The starting design is a nanobody that lies across a largely helical face of a bacterial acylphosphatase, using all three CDRs and part of its framework. Every structure and effect described here is computed, with a prediction rather than an assay deciding each outcome.

Target: MTHRQIQTHVLVTGRVQGVSYRAATRKMALQLNLRGWVRNLPDGRVEAVFAGVEPSVHAMVAWCQRGPLHAAVSDVATARQPIEAFSGFDIRPTPPAPQDPPDAATE

Starting nanobody: EVQLVESGGGLVQPGGSLTLSCAASGFTSDDLLMAWYRQAPGKKRELVAYILDDGITGYMKSVKGRFTISRDNAKNSVYLQMNSLRAEDTAVYYCAAIGFDLAERYWGQGTLVTVSS

Structure prediction before any mutation:
């Protein structure tokens, strides 16, 4: 135990899917010694959680403003979270899209 | 060939100042995160300050307000101005570069800063 740890939730808006954003995010996070995860959302955003020492998390969020070469980021929304234990930095599956209750007449 | 060459380390008394310099060459892209790390004896290497190619900077908490990172794109160099130095700032300081696209990380050889009476 040595340095203050923080955790930040991030939502990235723009042309950010299909441009290797998740792979680039994982690579940069590992180089900054961060833990957490990244995933695509069904609405076209990228969602991430970064946990680690404060200057490294801030550097990671600054990187997210531009992302990899072919990304076109229009917004990065952040929120501080309580710290969680992560064993590494993972790419997670896209969660299901929100949907209306099933139409029982068709079942 | 990629090279990072640090200079400016030395012995200084508490409360003194030093400027570290890092000359970068051999990179195929200007899209870099540049940083200073330090490693004190028996400790892990830690991020001190970073600067992006658009000028966004950040600092570890214990140096904020005392250290200033800057870069000169015309000379392809990065600097760390260290003021109000304390004994706990004694370490080998390393220049680092991390590419934006491939996250390839490069290190310099390091320059020793000793803060002692």
């Amino acid at each position: 135990m040595t340095h203050r740890q923080i955790q930040t939730h991030v939502l990235v808006t723009g042309r950010v899917q299909g441009v290797s954003y998740r792979a680039a995010t994982r690579k940069m996070a590992l180089q900054l010694n961060l833990r957490g995860w990244v995933r695509n959302l069904p609405d076209g955003r990228v969602e991430a959680v970064f946990a680690g020492v404060e200057p490294s998390v801030h550097a990671m969020v600054a990187w997210c403003q531009r992302g990899p070469l072919h990304a076109a980021v229009s917004d990065v929304a952040t929120a501080r979270q309580p710290i969680e234990a992560f064993s590494g930095f993972d790419i997670r599956p896209t969660p299901p899209a929100p949907q209306d209750p099933p139409d029982a007449a068709t079942e | 060939e990629v090279q990072l060459v640090e200079s400016g380390g030395g012995l200084v008394q508490p409360g003194g100042s030093l400027t570290l310099s890092c000359a970068a060459s051999g990179f195929t892209s200007d899209d870099l995160l540049m940083a200073w790390y330090r490693q004190a004896p028996g400790k892990k290497r830690e991020l001190v300050a970073y600067i992006l190619d658009d000028g966004i900077t950040g600092y570890m908490k214990s140096v904020k307000g005392r250290f200033t990172i800057s870069r000169d794109n015309a000379k392809n160099s990065v600097y760390l101005q260290m003021n109000s130095l304390r004994a706990e700032d004694t370490a080998v300081y390393y220049c680092a570069a991390i590419g934006f696209d491939l996250a390839e990380r490069y290190w310099g050889q390091g320059t020793l800063v000793t803060v002692s009476s």

With each chain numbered sequentially, binder Asp31 and Asp53 form salt bridges to target Arg66. Framework Glu46 and Leu47 meet target His3 and Pro55, while CDR2 Tyr50 and Leu52 cover target His58, Ala59 and Ala62. In CDR3, Ile98, Ala103 and Arg105 lie along the target helix bearing Lys27, Met28 and Gln31, Phe100 meets target Trp63 and Arg66, and Asp101 reaches target Leu69. Each variant edits the best binder so far, the incumbent, and is compared with it.

Asp31Gly with Arg105Gln is strongly disfavored by the calculation. The pair removes both the bridge to target Arg66 and the arginine that hydrogen-bonds to target Gln31. No reliable pose emerges, and the two effects cannot be separated here.

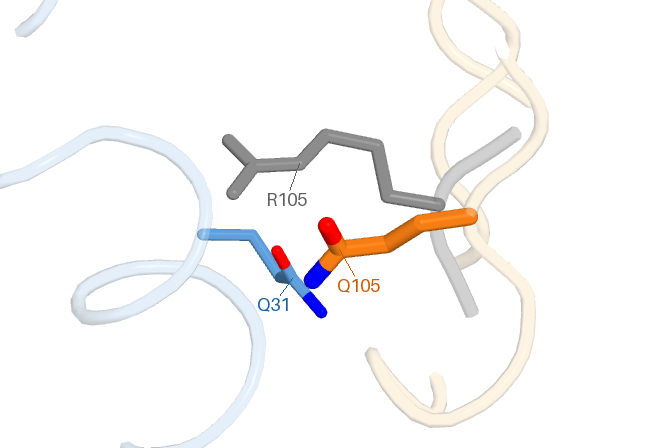
Arg105Gln is overlaid on the earlier pose near target Gln31, with the old side chain gray, the new one orange and target residues blue. Each close-up shows one of several predicted models, with close polar atoms joined by dashes; the text counts only contacts that most of the models share.

Asp31Glu with Ile98Val ranks far lower. One edit lengthens the acid facing target Arg66, and the other shortens the side chain against target Met28 and Gln31. Both are conservative, yet the binder's placement becomes uncertain.

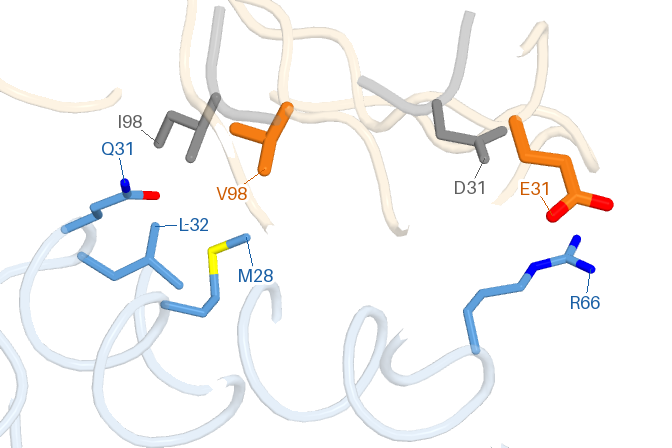
Ile98Val and Asp31Glu are shown with target Met28, Gln31, Leu32 and Arg66.

Phe100Leu is a predicted gain and becomes the incumbent. Leucine keeps the backbone hydrogen bond to target Trp63 and still rests against Trp63 and Arg66, while binder Asp101 gains a salt bridge to that arginine. The smaller side chain may let the charges approach.

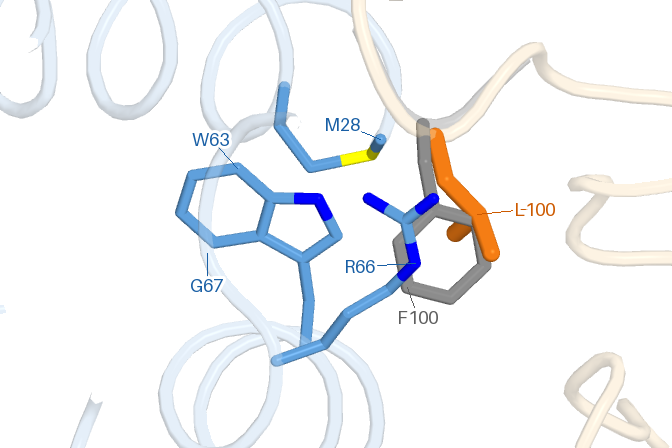
Phe100Leu is shown among target Met28, Trp63, Arg66 and Gly67.

Leu52Phe ranks higher and is carried forward. Where leucine reaches only target Ala62, the ring spans Ala59, Ala62 and Trp63. Alanines leave a shallow surface on a helix, and covering it plausibly outweighs the loss of binder Tyr50's contacts with target His58 and of binder Asp101's bridge.

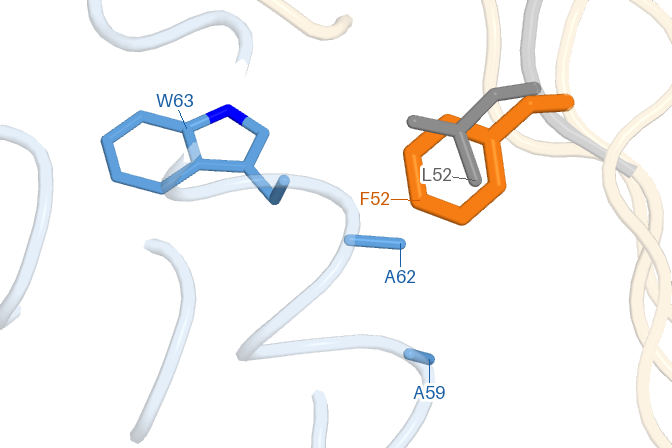
Leu52Phe faces target Ala59, Ala62 and Trp63.

Ala103Tyr leaves the ranking essentially unchanged and is not kept. Tyrosine retains alanine's contacts and adds target Ala24 and Trp63, hydrogen-bonding to the latter. However, binder Asp31 loses its salt bridge, and binder Leu100 and Asp101 lose hydrogen bonds, so the changes may cancel.

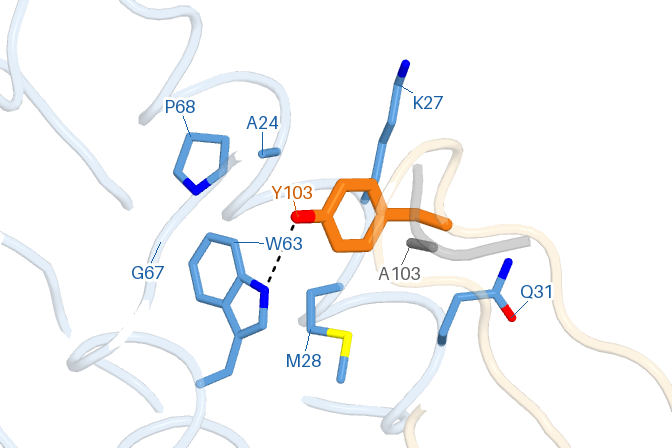
Ala103Tyr appears with target residues including Ala24, Lys27, Met28, Gln31 and Trp63.

Arg105Tyr is a large predicted loss. Arginine hydrogen-bonds to both the backbone and side chain of target Gln31, whereas tyrosine yields no dependable model of the complex. A rigid ring may fit poorly where a flexible chain lay.

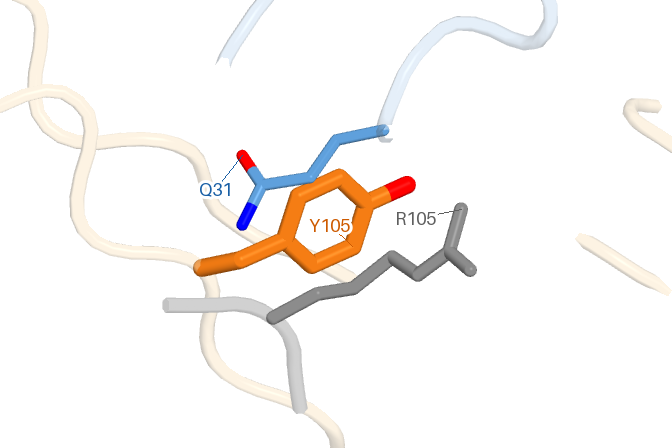
Arg105Tyr is shown beside target Gln31.

Asp101Arg with Arg105Tyr is computed to be very unfavorable. Both residues still touch their partners, target Leu69 and Gln31, but lose their hydrogen bonds, and binder Leu100 leaves target Arg66. A positive charge near that arginine could hurt, though the tyrosine alone suffices for a large loss.

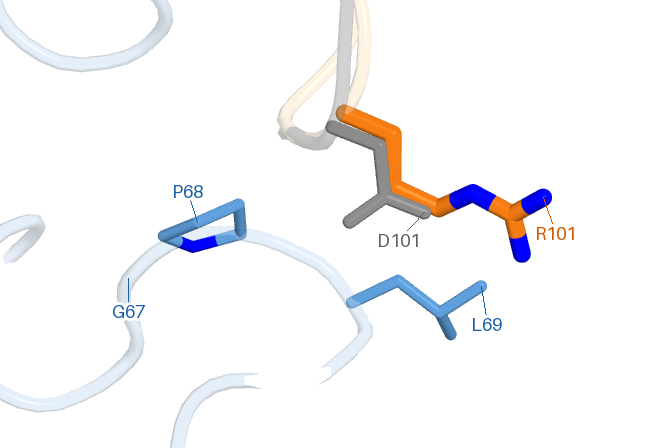
Asp101Arg lies by target Gly67, Pro68 and Leu69.

Phe52Leu with Arg105Lys ranks about level, so the incumbent stays. Leucine again reaches only target Ala62, and lysine stays against target Gln31, keeping the hydrogen bond to its backbone. Binder Leu100 gains contact with target Trp63 and binder Asp101 regains its bridge, perhaps offsetting the missing ring.

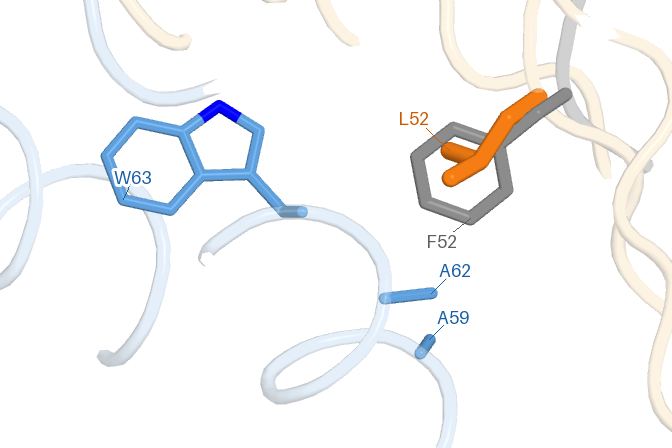
Phe52Leu is shown opposite target Ala59, Ala62 and Trp63.

Asp31Gly alone is computed to be neutral and is not adopted. Its salt bridge disappears and the pose shifts: binder Leu32, Phe52 and Leu102 pick up target Arg66, Met28 and Ala24, respectively, while binder Phe52 and Leu100 shed other contacts. The bridge seems dispensable in this background.

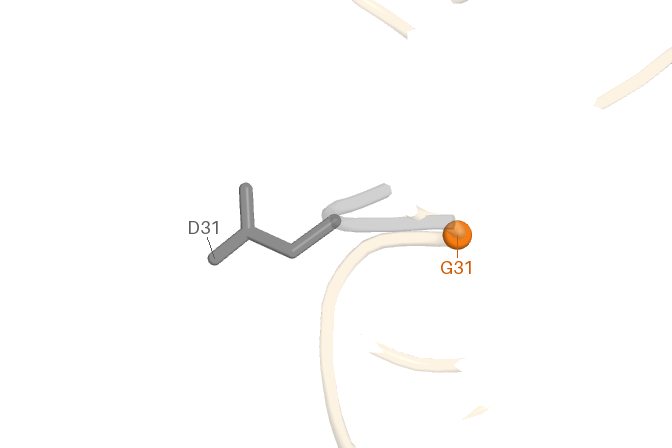
Asp31Gly is shown with the old binder superimposed on the new pose.

The calculation strongly disfavors Leu33Ile. This CDR1 leucine only grazes target Leu32, yet its isomer leaves the complex poorly defined. The contacts do not explain so large an effect.

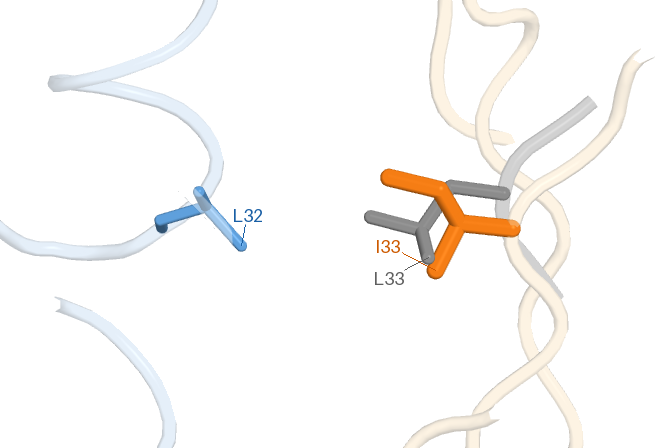
Leu33Ile appears near target Leu32.

Leu33Tyr also ranks far lower, again without a trustworthy pose. Since both altered branching and added bulk are costly, binder Leu33 may help support the neighboring loops.

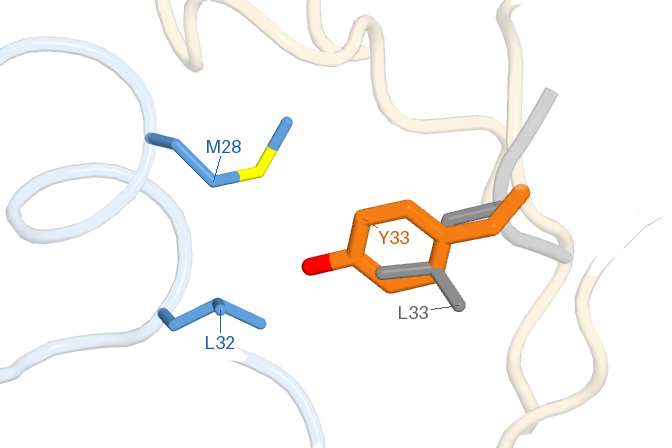
Leu33Tyr is overlaid on the earlier pose near target Met28 and Leu32.

Asp53Gln makes little predicted difference and is set aside. Glutamine has no stable target contact, and binder Asp31 also loses its bridge, but binder Asp54 now pairs with target Arg66. Nearby acids seem able to substitute for one another.

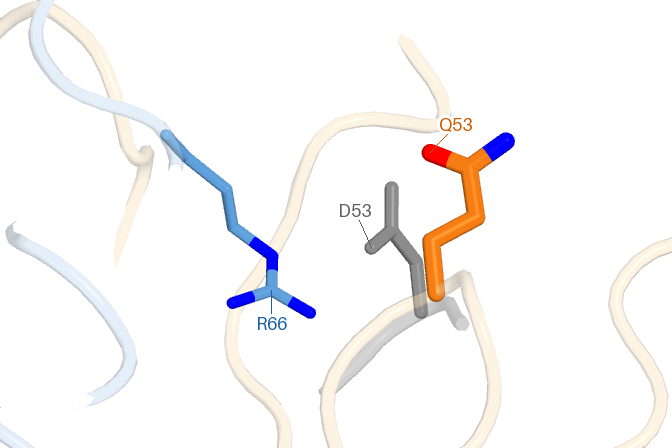
Asp53Gln is shown with target Arg66.

Leu100Glu with Ala103Gly brings a steep predicted loss. The first puts a charge where leucine lay beside target Trp63 and Arg66, and the second removes the methyl facing target Lys27 and Met28. The binder cannot be placed reliably, and either edit could be responsible.

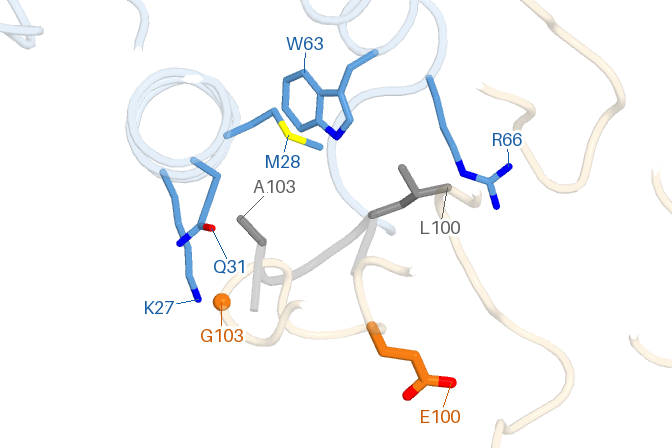
Ala103Gly and Leu100Glu appear with target Lys27, Met28, Gln31, Trp63 and Arg66.

Arg105Gln alone ranks lower. Glutamine still touches target Gln31 but makes none of arginine's hydrogen bonds, perhaps leaving its polar amide unsatisfied. This suggests it contributed to the earlier loss alongside Asp31Gly, although the background differs.

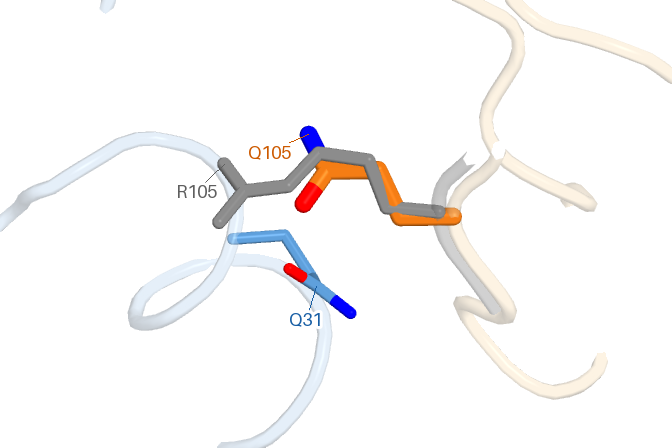
Arg105Gln sits next to target Gln31.

Phe52Arg is heavily disfavored by the calculation. The ring over target Ala59, Ala62 and Trp63 gives way to a charged chain, and no convincing pose remains. That nonpolar patch probably offers little to repay stripping water from arginine.

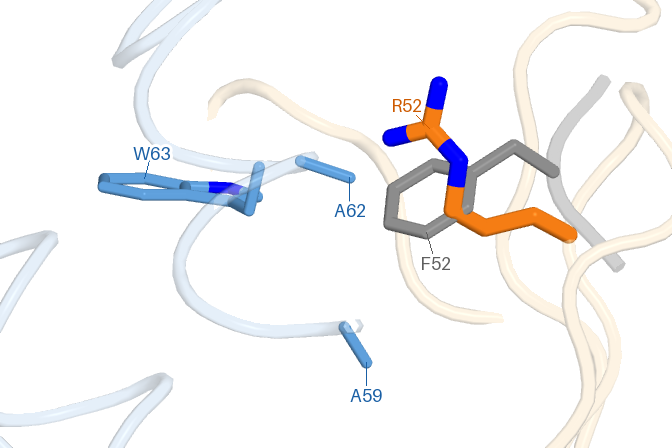
Phe52Arg is shown with target Ala59, Ala62 and Trp63.

Leu102Thr with Arg105Leu is computed to be favorable, and both edits join the incumbent. Threonine, like the leucine it replaces, only brushes target Lys27. Binder Leu105 lies against target Gln31 without hydrogen bonds, and binder Asp101 again bridges to target Arg66. Arginine's hydrogen bonds thus appear optional, perhaps because leucine leaves no polar group unpaired, but neither edit can be credited alone.

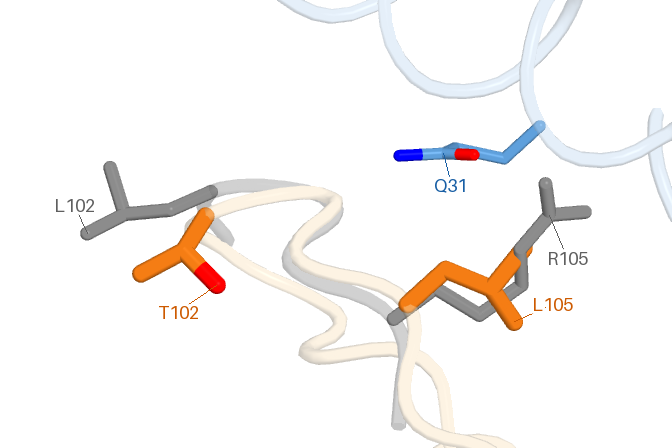
Arg105Leu and Leu102Thr are shown with target Gln31.

Tyr50Trp with Leu100Phe ranks far lower. Tryptophan extends the contact from target Ala59 to His58 and Ala62. Phenylalanine, however, trades target Arg66 for Leu69 and loses the backbone hydrogen bond to target Trp63, while binder Asp101's bridge breaks. The disturbance to CDR3 may outweigh the added surface, whichever edit causes it.

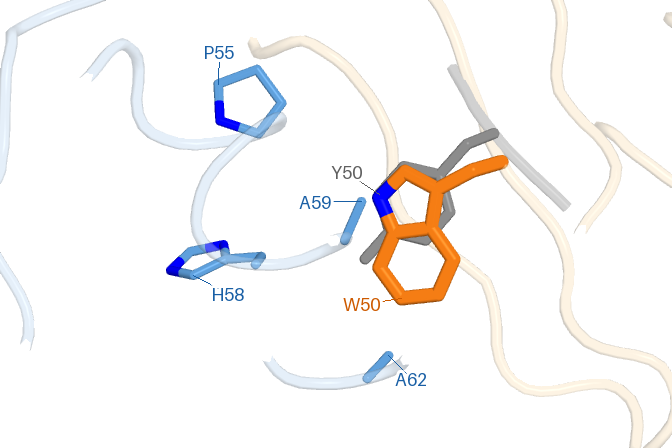
Tyr50Trp faces target Pro55, His58, Ala59 and Ala62.

Ala103Met with Leu105His is a large predicted loss. The edits add bulk by target Lys27 and Met28 and a polar ring by target Gln31. Crowding along this helix is possible, but the pose is too uncertain to tell.

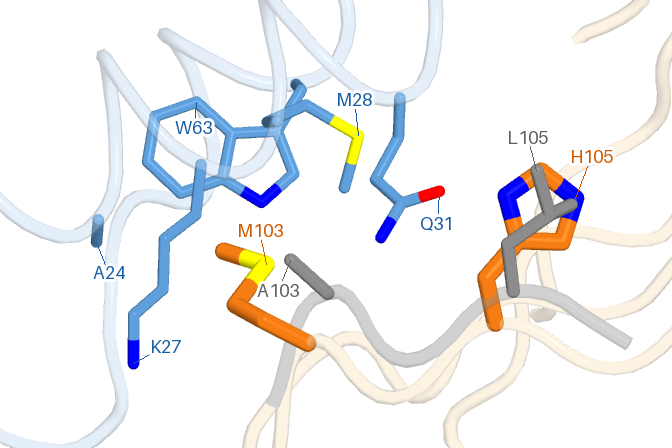
Ala103Met and Leu105His appear with target Ala24, Lys27, Met28, Gln31 and Trp63.

The best design overall carries Leu52Phe, Phe100Leu, Leu102Thr and Arg105Leu. It ranks far above the start, with a confidently predicted interface.

Final nanobody: EVQLVESGGGLVQPGGSLTLSCAASGFTSDDLLMAWYRQAPGKKRELVAYIFDDGITGYMKSVKGRFTISRDNAKNSVYLQMNSLRAEDTAVYYCAAIGLDTAELYWGQGTLVTVSS

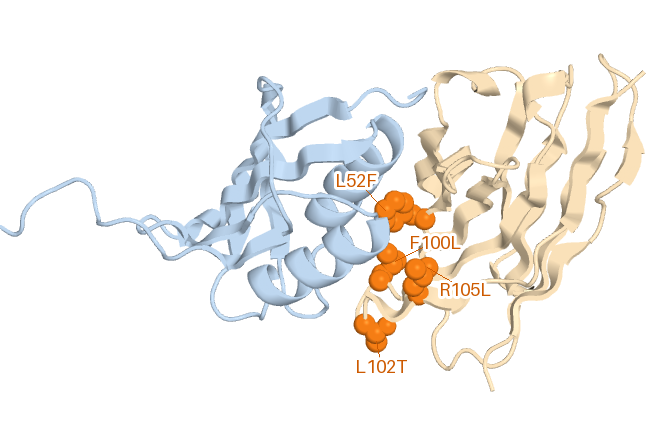
The final complex shows the target in pale blue and the binder in pale orange, with side chains that differ from the start as orange spheres.

Against this target, the predictions favor well-fitted nonpolar side chains on the helices and acids around target Arg66. On the binder, that means phenylalanine at 52 over target Ala59, Ala62 and Trp63, and leucine at 100 with its backbone bonded to target Trp63. Binder Asp31 and Asp101 supply the final salt bridges, although Asp31 or Asp53 can be replaced singly at little predicted cost. Along target Lys27, Met28 and Gln31, the favored binder combination is Ile98, Ala103 and Leu105, the last tested only together with Thr102.

The predictions argue for keeping binder Leu33 and avoiding arginine at 52 and tyrosine or glutamine at 105. Glutamate at 100 and arginine at 101 are suspect, though seen only in paired edits. Extra bulk at 50 or 103 brings no predicted gain in these variants, even where it touches more of the target.